Biochemist: The target is a PsbP C-terminal domain-containing protein from Mesangiospermae: MSTRIGVRREAGILTTSSRVADNGRVYYQVEVNIKSYASSNELVAMPQEQKTRLEWDRHYLSVLGVENNQLYELRLQTPENVFLEEENDLRKVMDSFRVFKLSA

The starting minibinder is: QNSSAIVSFLLGDLPKEVRIEIDGGVSDIEIKFKDYSLVVSVYLVENATEENLRELALEVAKEII

Computed backbone of the complex, before any changes:
């Protein structure tokens, strides 16, 4: 399984925010990035060069709301390079999230 | 017992509505296209309210991390 020496993971919450939407409800948004690096024991010509390789770099947007005392989530995940290219469109998707009580 | 809601969002200019019916479990609906995915989830917590929404959202974020 492990053919590498050292795996480093960086994960964190980038932003949190709340808003009141046009339906009068409160929504809470969380933004997360997760990076995972692998190291190898390859020789390098210049010692100051780092021998780690980025293997995983994903962006997560999560928006949550409450209805009927239940918690609802829309979660988007994407490779970071896709997020950088489509950020405005993806944020618009998340900003459009609404939860409504089902009318009979 | 059972509760129901409609989740809505826009994909580009296209409105999407997903009917969620809860019967004692977490319901997930995954929509994949291109290089990303969207998942709609419902969580059975004891009492989700707007007052504890931040706390619940942070707990969800810890599960992502």
């Amino acid at each position: 399984m492990s053919t590498r020496i050292g795996v480093r993971r960086e994960a964190g919450i980038l932003t949190t925010s709340s808003r009141v939407a046009d339906n009068g409800r409160v929504y809470y948004q969380v933004e997360v990035n997760i990076k995972s690096y692998a190291s190898s024991n390859e020789l390098v010509a210049m010692p100051q060069e780092q021998k780690t390789r980025l293997e995983w770099d994903r962006h997560y947007l999560s928006v949550l709301g409450v209805e009927n005392n239940q918690l609802y989530e829309l979660r988007l995940q994407t490779p970071e390079n896709v997020f950088l290219e489509e950020e405005n469109d993806l944020r618009k998707v998340m900003d459009s999230f609404r939860v409504f009580k089902l009318s009979a | 017992q059972n509760s129901s809601a409609i989740v809505s969002f826009l994909l580009g200019d296209l409105p999407k509505e997903v009917r969620i019916e809860i019967d004692g479990g977490v319901s997930d609906i995954e929509i994949k296209f291109k290089d990303y995915s969207l998942v709609v989830s419902v969580y059975l917590v004891e009492n989700a309210t707007e007052e504890n929404l931040r706390e619940l959202a942070l707990e969800v974020a810890k599960e992502i991390i």

Structural biologist: All structures and binding outcomes here are model predictions, and experiments might disagree.

Biochemist: The binder's I6 pairs its backbone with the target's F100 and rests against L102. What does I6→L do to the interaction?

Structural biologist: Nothing notable; it is predicted to hold. Leucine keeps both contacts, so either hydrophobic shape seems acceptable. The starting design remains the running best.

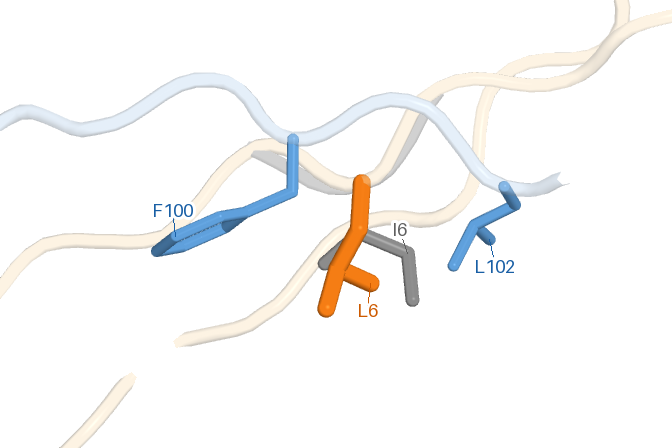
I6→L beside the target's F100 and L102, with the old side chain gray, the new one orange and target residues blue. Throughout, dashed lines are the polar contacts of just the one model drawn; a bond that most other predictions lack is treated as absent in the text.

Biochemist: The binder's loop residue L10 contacts the target's S96, and its helical A61 meets I13 and V30. Following L10→F and A61→L, how does binding compare?

Structural biologist: It is predicted to be comparable. Both larger side chains keep the same partners, apparently adding little, so neither is retained.

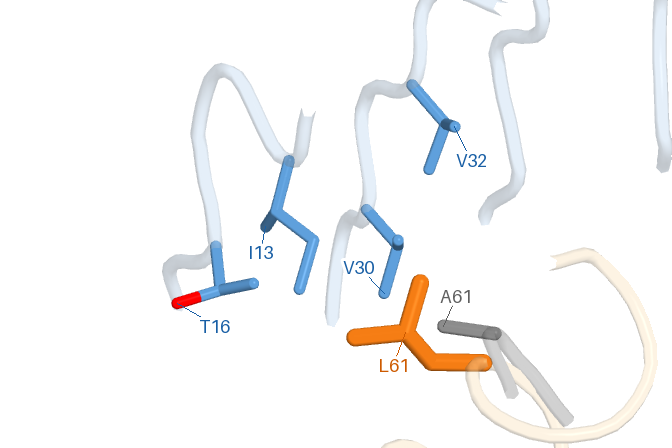
A61→L with the target's I13, T16, V30 and V32.

Biochemist: The binder's S8 pairs with the backbone of the target's R98, while its I64 lies against V32, Y60 and R75. Is binding gained or reduced with S8→T and I64→L?

Structural biologist: Gained, in the prediction, making this the running best. Threonine, which suits strands, adds contact with the target's F100, and leucine reaches I34. Fuller packing may help, but neither replacement can take sole credit.

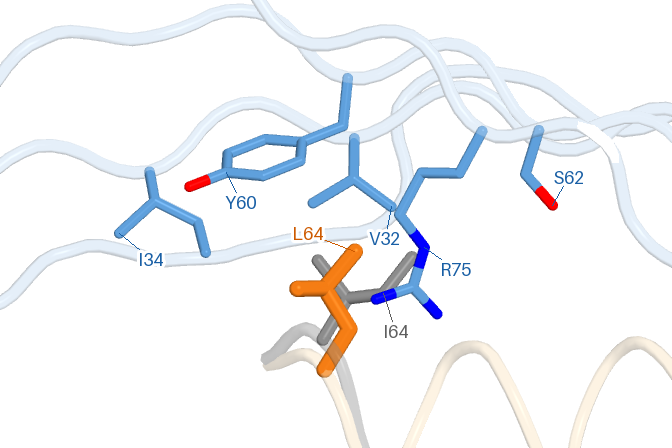
I64→L with the target's V32, I34, Y60, S62 and R75.

Biochemist: The binder's loop residue T49 only grazes the target's V66 and N69. Would the T49→S mutant outcompete the running best?

Structural biologist: Plausibly not; they are modelled as evenly matched. Serine still brushes V66, and the missing methyl probably contributed little. Threonine stays.

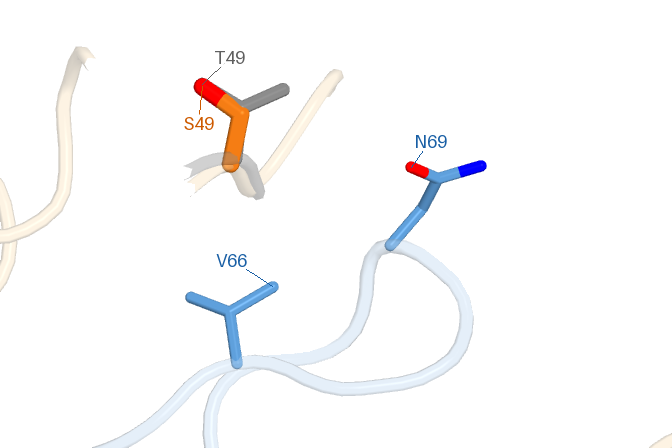
T49→S near the target's V66 and N69.

Biochemist: The binder's S4 hydrogen-bonds to the target's N68 and L102, and also leans on L102. What does S4→V do?

Structural biologist: The predicted interaction holds. Valine keeps only the backbone pairing with L102, suggesting the other contacts are dispensable. It isn't adopted.

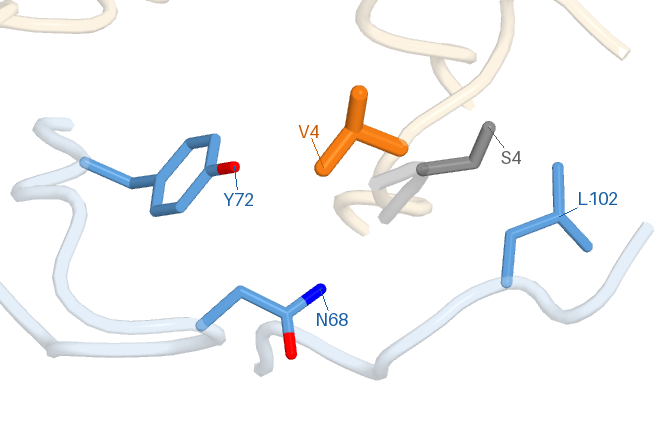
S4→V with the target's N68, Y72 and L102.

Biochemist: Next door, the binder's S3 hardly meets the target's N68. How does S3→N compare with the running best?

Structural biologist: It is predicted to bind better and takes over. Asparagine only skims the target's N68, Q70 and Y72, while contacts elsewhere come and go, so the structure offers no clear explanation.

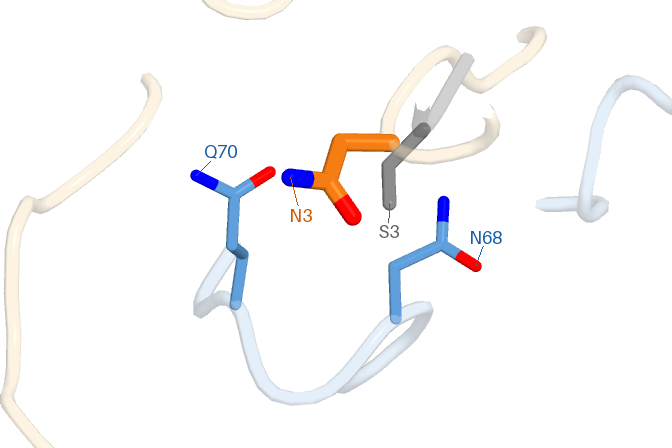
S3→N near the target's N68 and Q70.

Biochemist: The binder's E50 hydrogen-bonds to the backbone of the target's V26, and its L64 contacts R9, V32, I34, Y60 and R75. Is binding gained or reduced with E50→Q and L64→I?

Structural biologist: Neither, by prediction, so both are dropped. Glutamine keeps the hydrogen bond and touches the target's R25; isoleucine loses R9 and I34. Unless the replacements offset each other, leucine's extra reach matters little here.

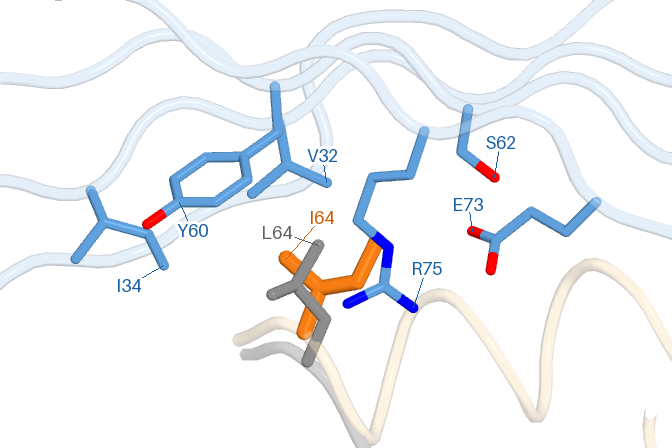
L64→I with the target's V32, I34, Y60, S62, E73 and R75.

Biochemist: The binder's Y43 lies against the target's L71 and hydrogen-bonds to E73, and its N47 bonds to N69. Would Y43→H with N47→G outcompete the running best?

Structural biologist: Plausibly not; the prediction is a tie, and neither is kept. Histidine, another polar ring, preserves tyrosine's contacts. Glycine gives up the N69 bond, which seems expendable.

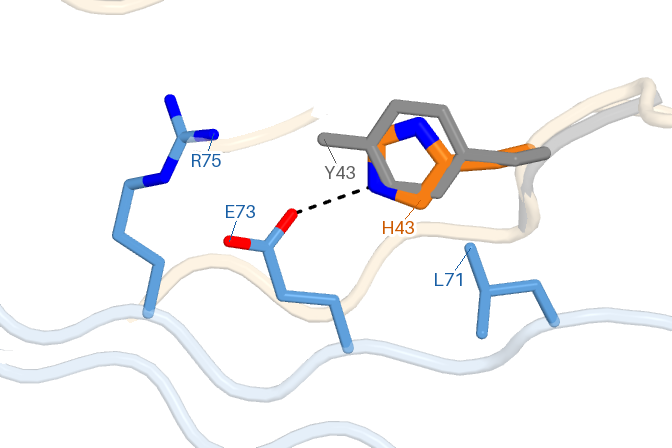
Y43→H with the target's L71, E73 and R75.

Biochemist: The binder's N2 just brushes the target's N68. What does N2→K do to the interaction?

Structural biologist: Nothing notable is predicted. Lysine finds no lasting partner, probably because this end of the chain is peripheral. Asparagine stays.

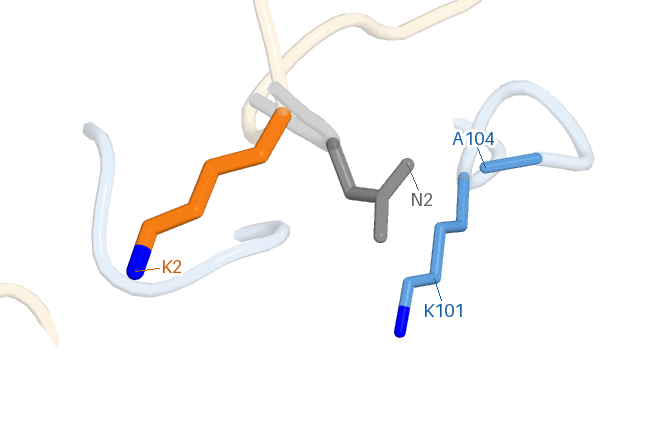
N2→K with the target's K101 and A104.

Biochemist: F9, in the binder's first strand, sits against the target's L74. Following F9→W, how does binding compare?

Structural biologist: It is predicted to be worse, so phenylalanine stays. Tryptophan still meets L74, but the binder's nearby L11 loses the target's V93. The larger ring may crowd this hydrophobic patch and displace its neighbors.

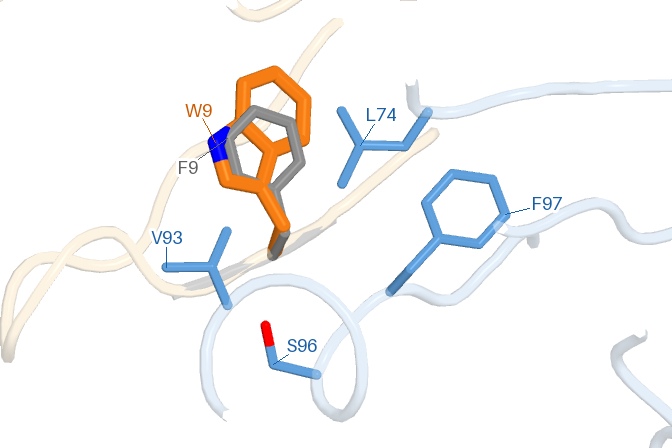
F9→W with the target's L74, V93, S96 and F97.

Biochemist: The binder's V45 makes glancing contact with the target's N69 and L71. Is binding gained or reduced with V45→A?

Structural biologist: Neither; predicted binding is about the same. Alanine skims the target's N69 and Q70. The adjoining binder loop loses hydrogen bonds to N69, apparently at little cost. Valine stays.

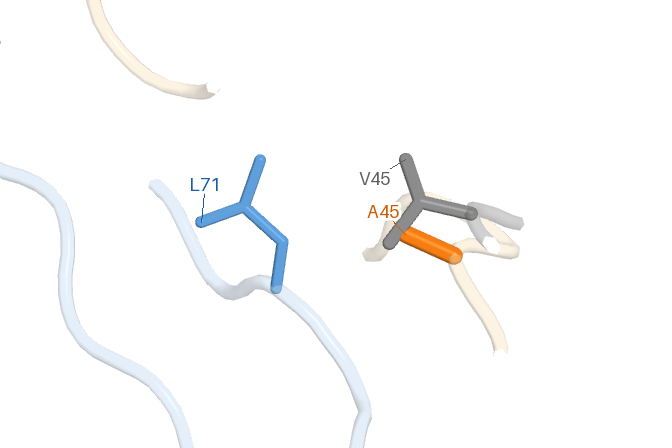
V45→A near the target's L71.

Biochemist: The binder's S37 pairs with the target's Q77 through the backbone alone. Would the S37→E mutant outcompete the running best?

Structural biologist: Yes, the prediction suggests so, and it becomes the running best. Glutamate lies along Q77 and forms a salt bridge with the target's R58, while the binder's K34 and Y36 engage E86. A longer side chain probably helps by covering surface that serine cannot reach.

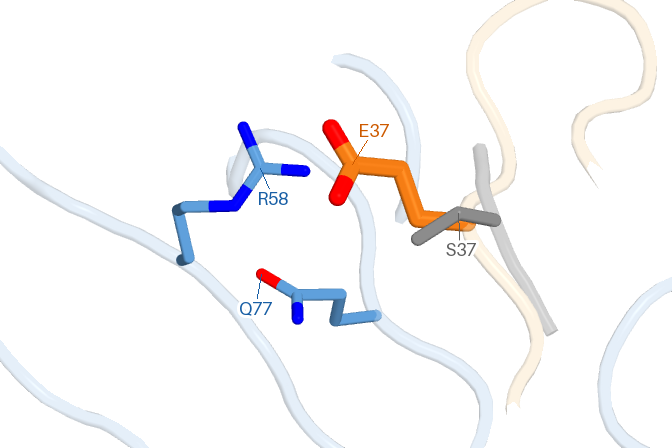
S37→E with the target's R58 and Q77.

Biochemist: The binder's L38 nestles against the target's L74 and L76, and its N47 now hardly touches N69. What do L38→E and N47→R do?

Structural biologist: They greatly loosen the predicted interaction and are discarded. Glutamate loses L74, arginine finds no steady partner, and the binder's E37 loses its salt bridge. Putting a charge among leucines is the likelier cause, though the replacements aren't separated.

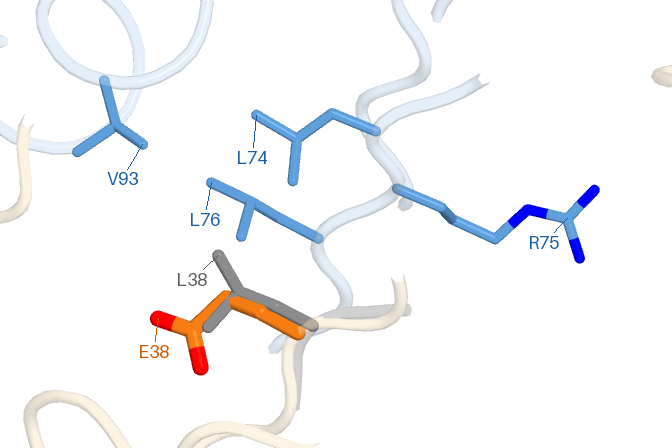
L38→E with the target's L74, R75, L76 and V93.

Biochemist: The binder's E37 contacts the target's R58 and Q77, while its L58 grazes I13, T16 and Y28. Following E37→Y and L58→V, how does binding compare?

Structural biologist: Comparably, in the model, so neither is adopted. Valine has no stable target contact. Tyrosine loses the salt bridge but still lies along Q77, hinting that covering this residue may matter more than charge.

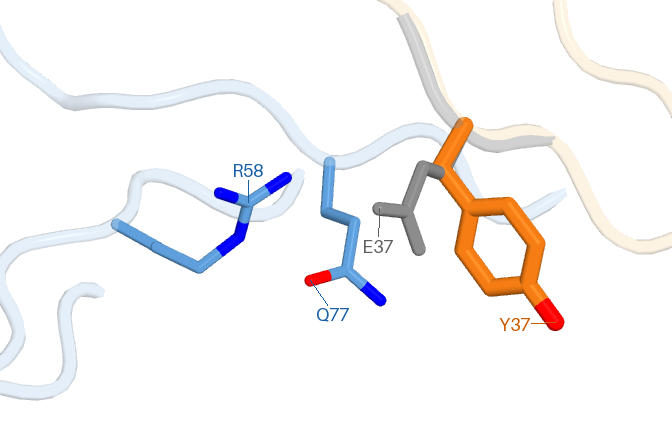
E37→Y with the target's R58 and Q77.

Biochemist: At the end of the binder's helix, L64 fits against the target's V32, I34, Y60 and R75. Is binding gained or reduced with L64→Y?

Structural biologist: Reduced, according to the prediction, so leucine stays. Tyrosine loses I34, but so does isoleucine without evident penalty. More likely, the bulky polar ring suits this site poorly.

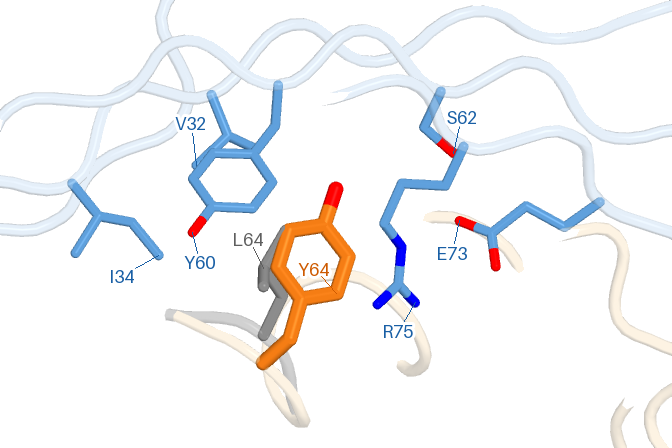
L64→Y with the target's V32, I34, Y60, S62, E73 and R75.

Biochemist: The binder's S4 contacts the target's N68 and L102, and its A48 tucks against V66, N69, Q70 and L71. Would S4→A with A48→S outcompete the running best?

Structural biologist: No, it is predicted to lose. Alanine preserves the contacts at position 4, whereas serine at 48 loses V66 and L71. I suspect the hydroxyl is unwelcome beside those hydrophobic residues, though this pair cannot prove it.

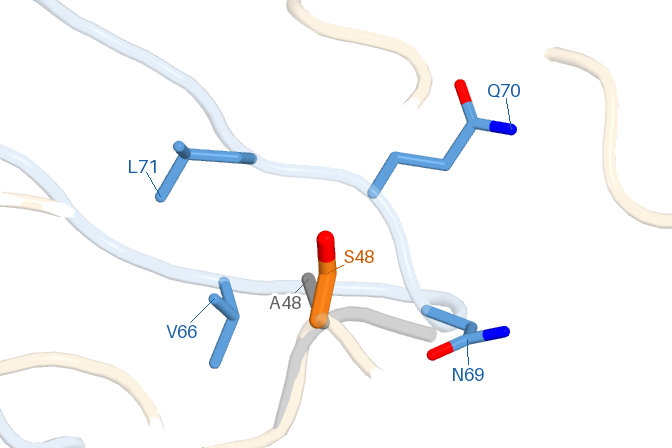
A48→S with the target's V66, N69, Q70 and L71.

Biochemist: Which design is best overall?

Structural biologist: The one carrying S3→N, S8→T, S37→E and I64→L. It has a confidently modelled interface and is predicted to bind far better than the start: QNNSAIVTFLLGDLPKEVRIEIDGGVSDIEIKFKDYELVVSVYLVENATEENLRELALEVAKELI

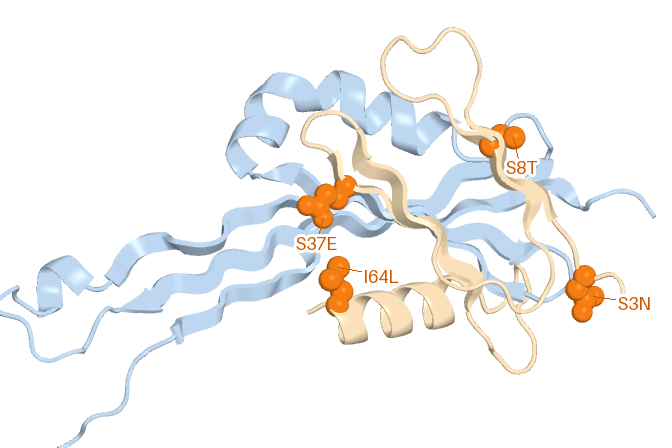
The final complex, target pale blue and binder pale orange, with side chains that differ from the start as orange spheres.

Biochemist: What does this target want from a binder?

Structural biologist: The predictions favor backbone pairing along two target strands: binder positions 6 and 8 with F100 and R98, and 37, 39, 41 and 43 with Q77, R75, E73 and L71. Hydrophobic side chains support that pairing, notably the binder's F9 and L38 against the target's L74, while the binder's helix covers Y28, L64 and V32 of the target.

On the binder, they favor leucine or isoleucine at 64, alanine at 48, a side chain long enough to cover the target's Q77 at 37, and a polar ring at 43. Asparagine at 3 helps for unclear reasons, and threonine at 8 may contribute. Positions 2, 45 and 49 look tolerant. The predictions argue against tryptophan at 9 and tyrosine at 64 and, from paired replacements only, against a charge at 38 or a hydroxyl at 48.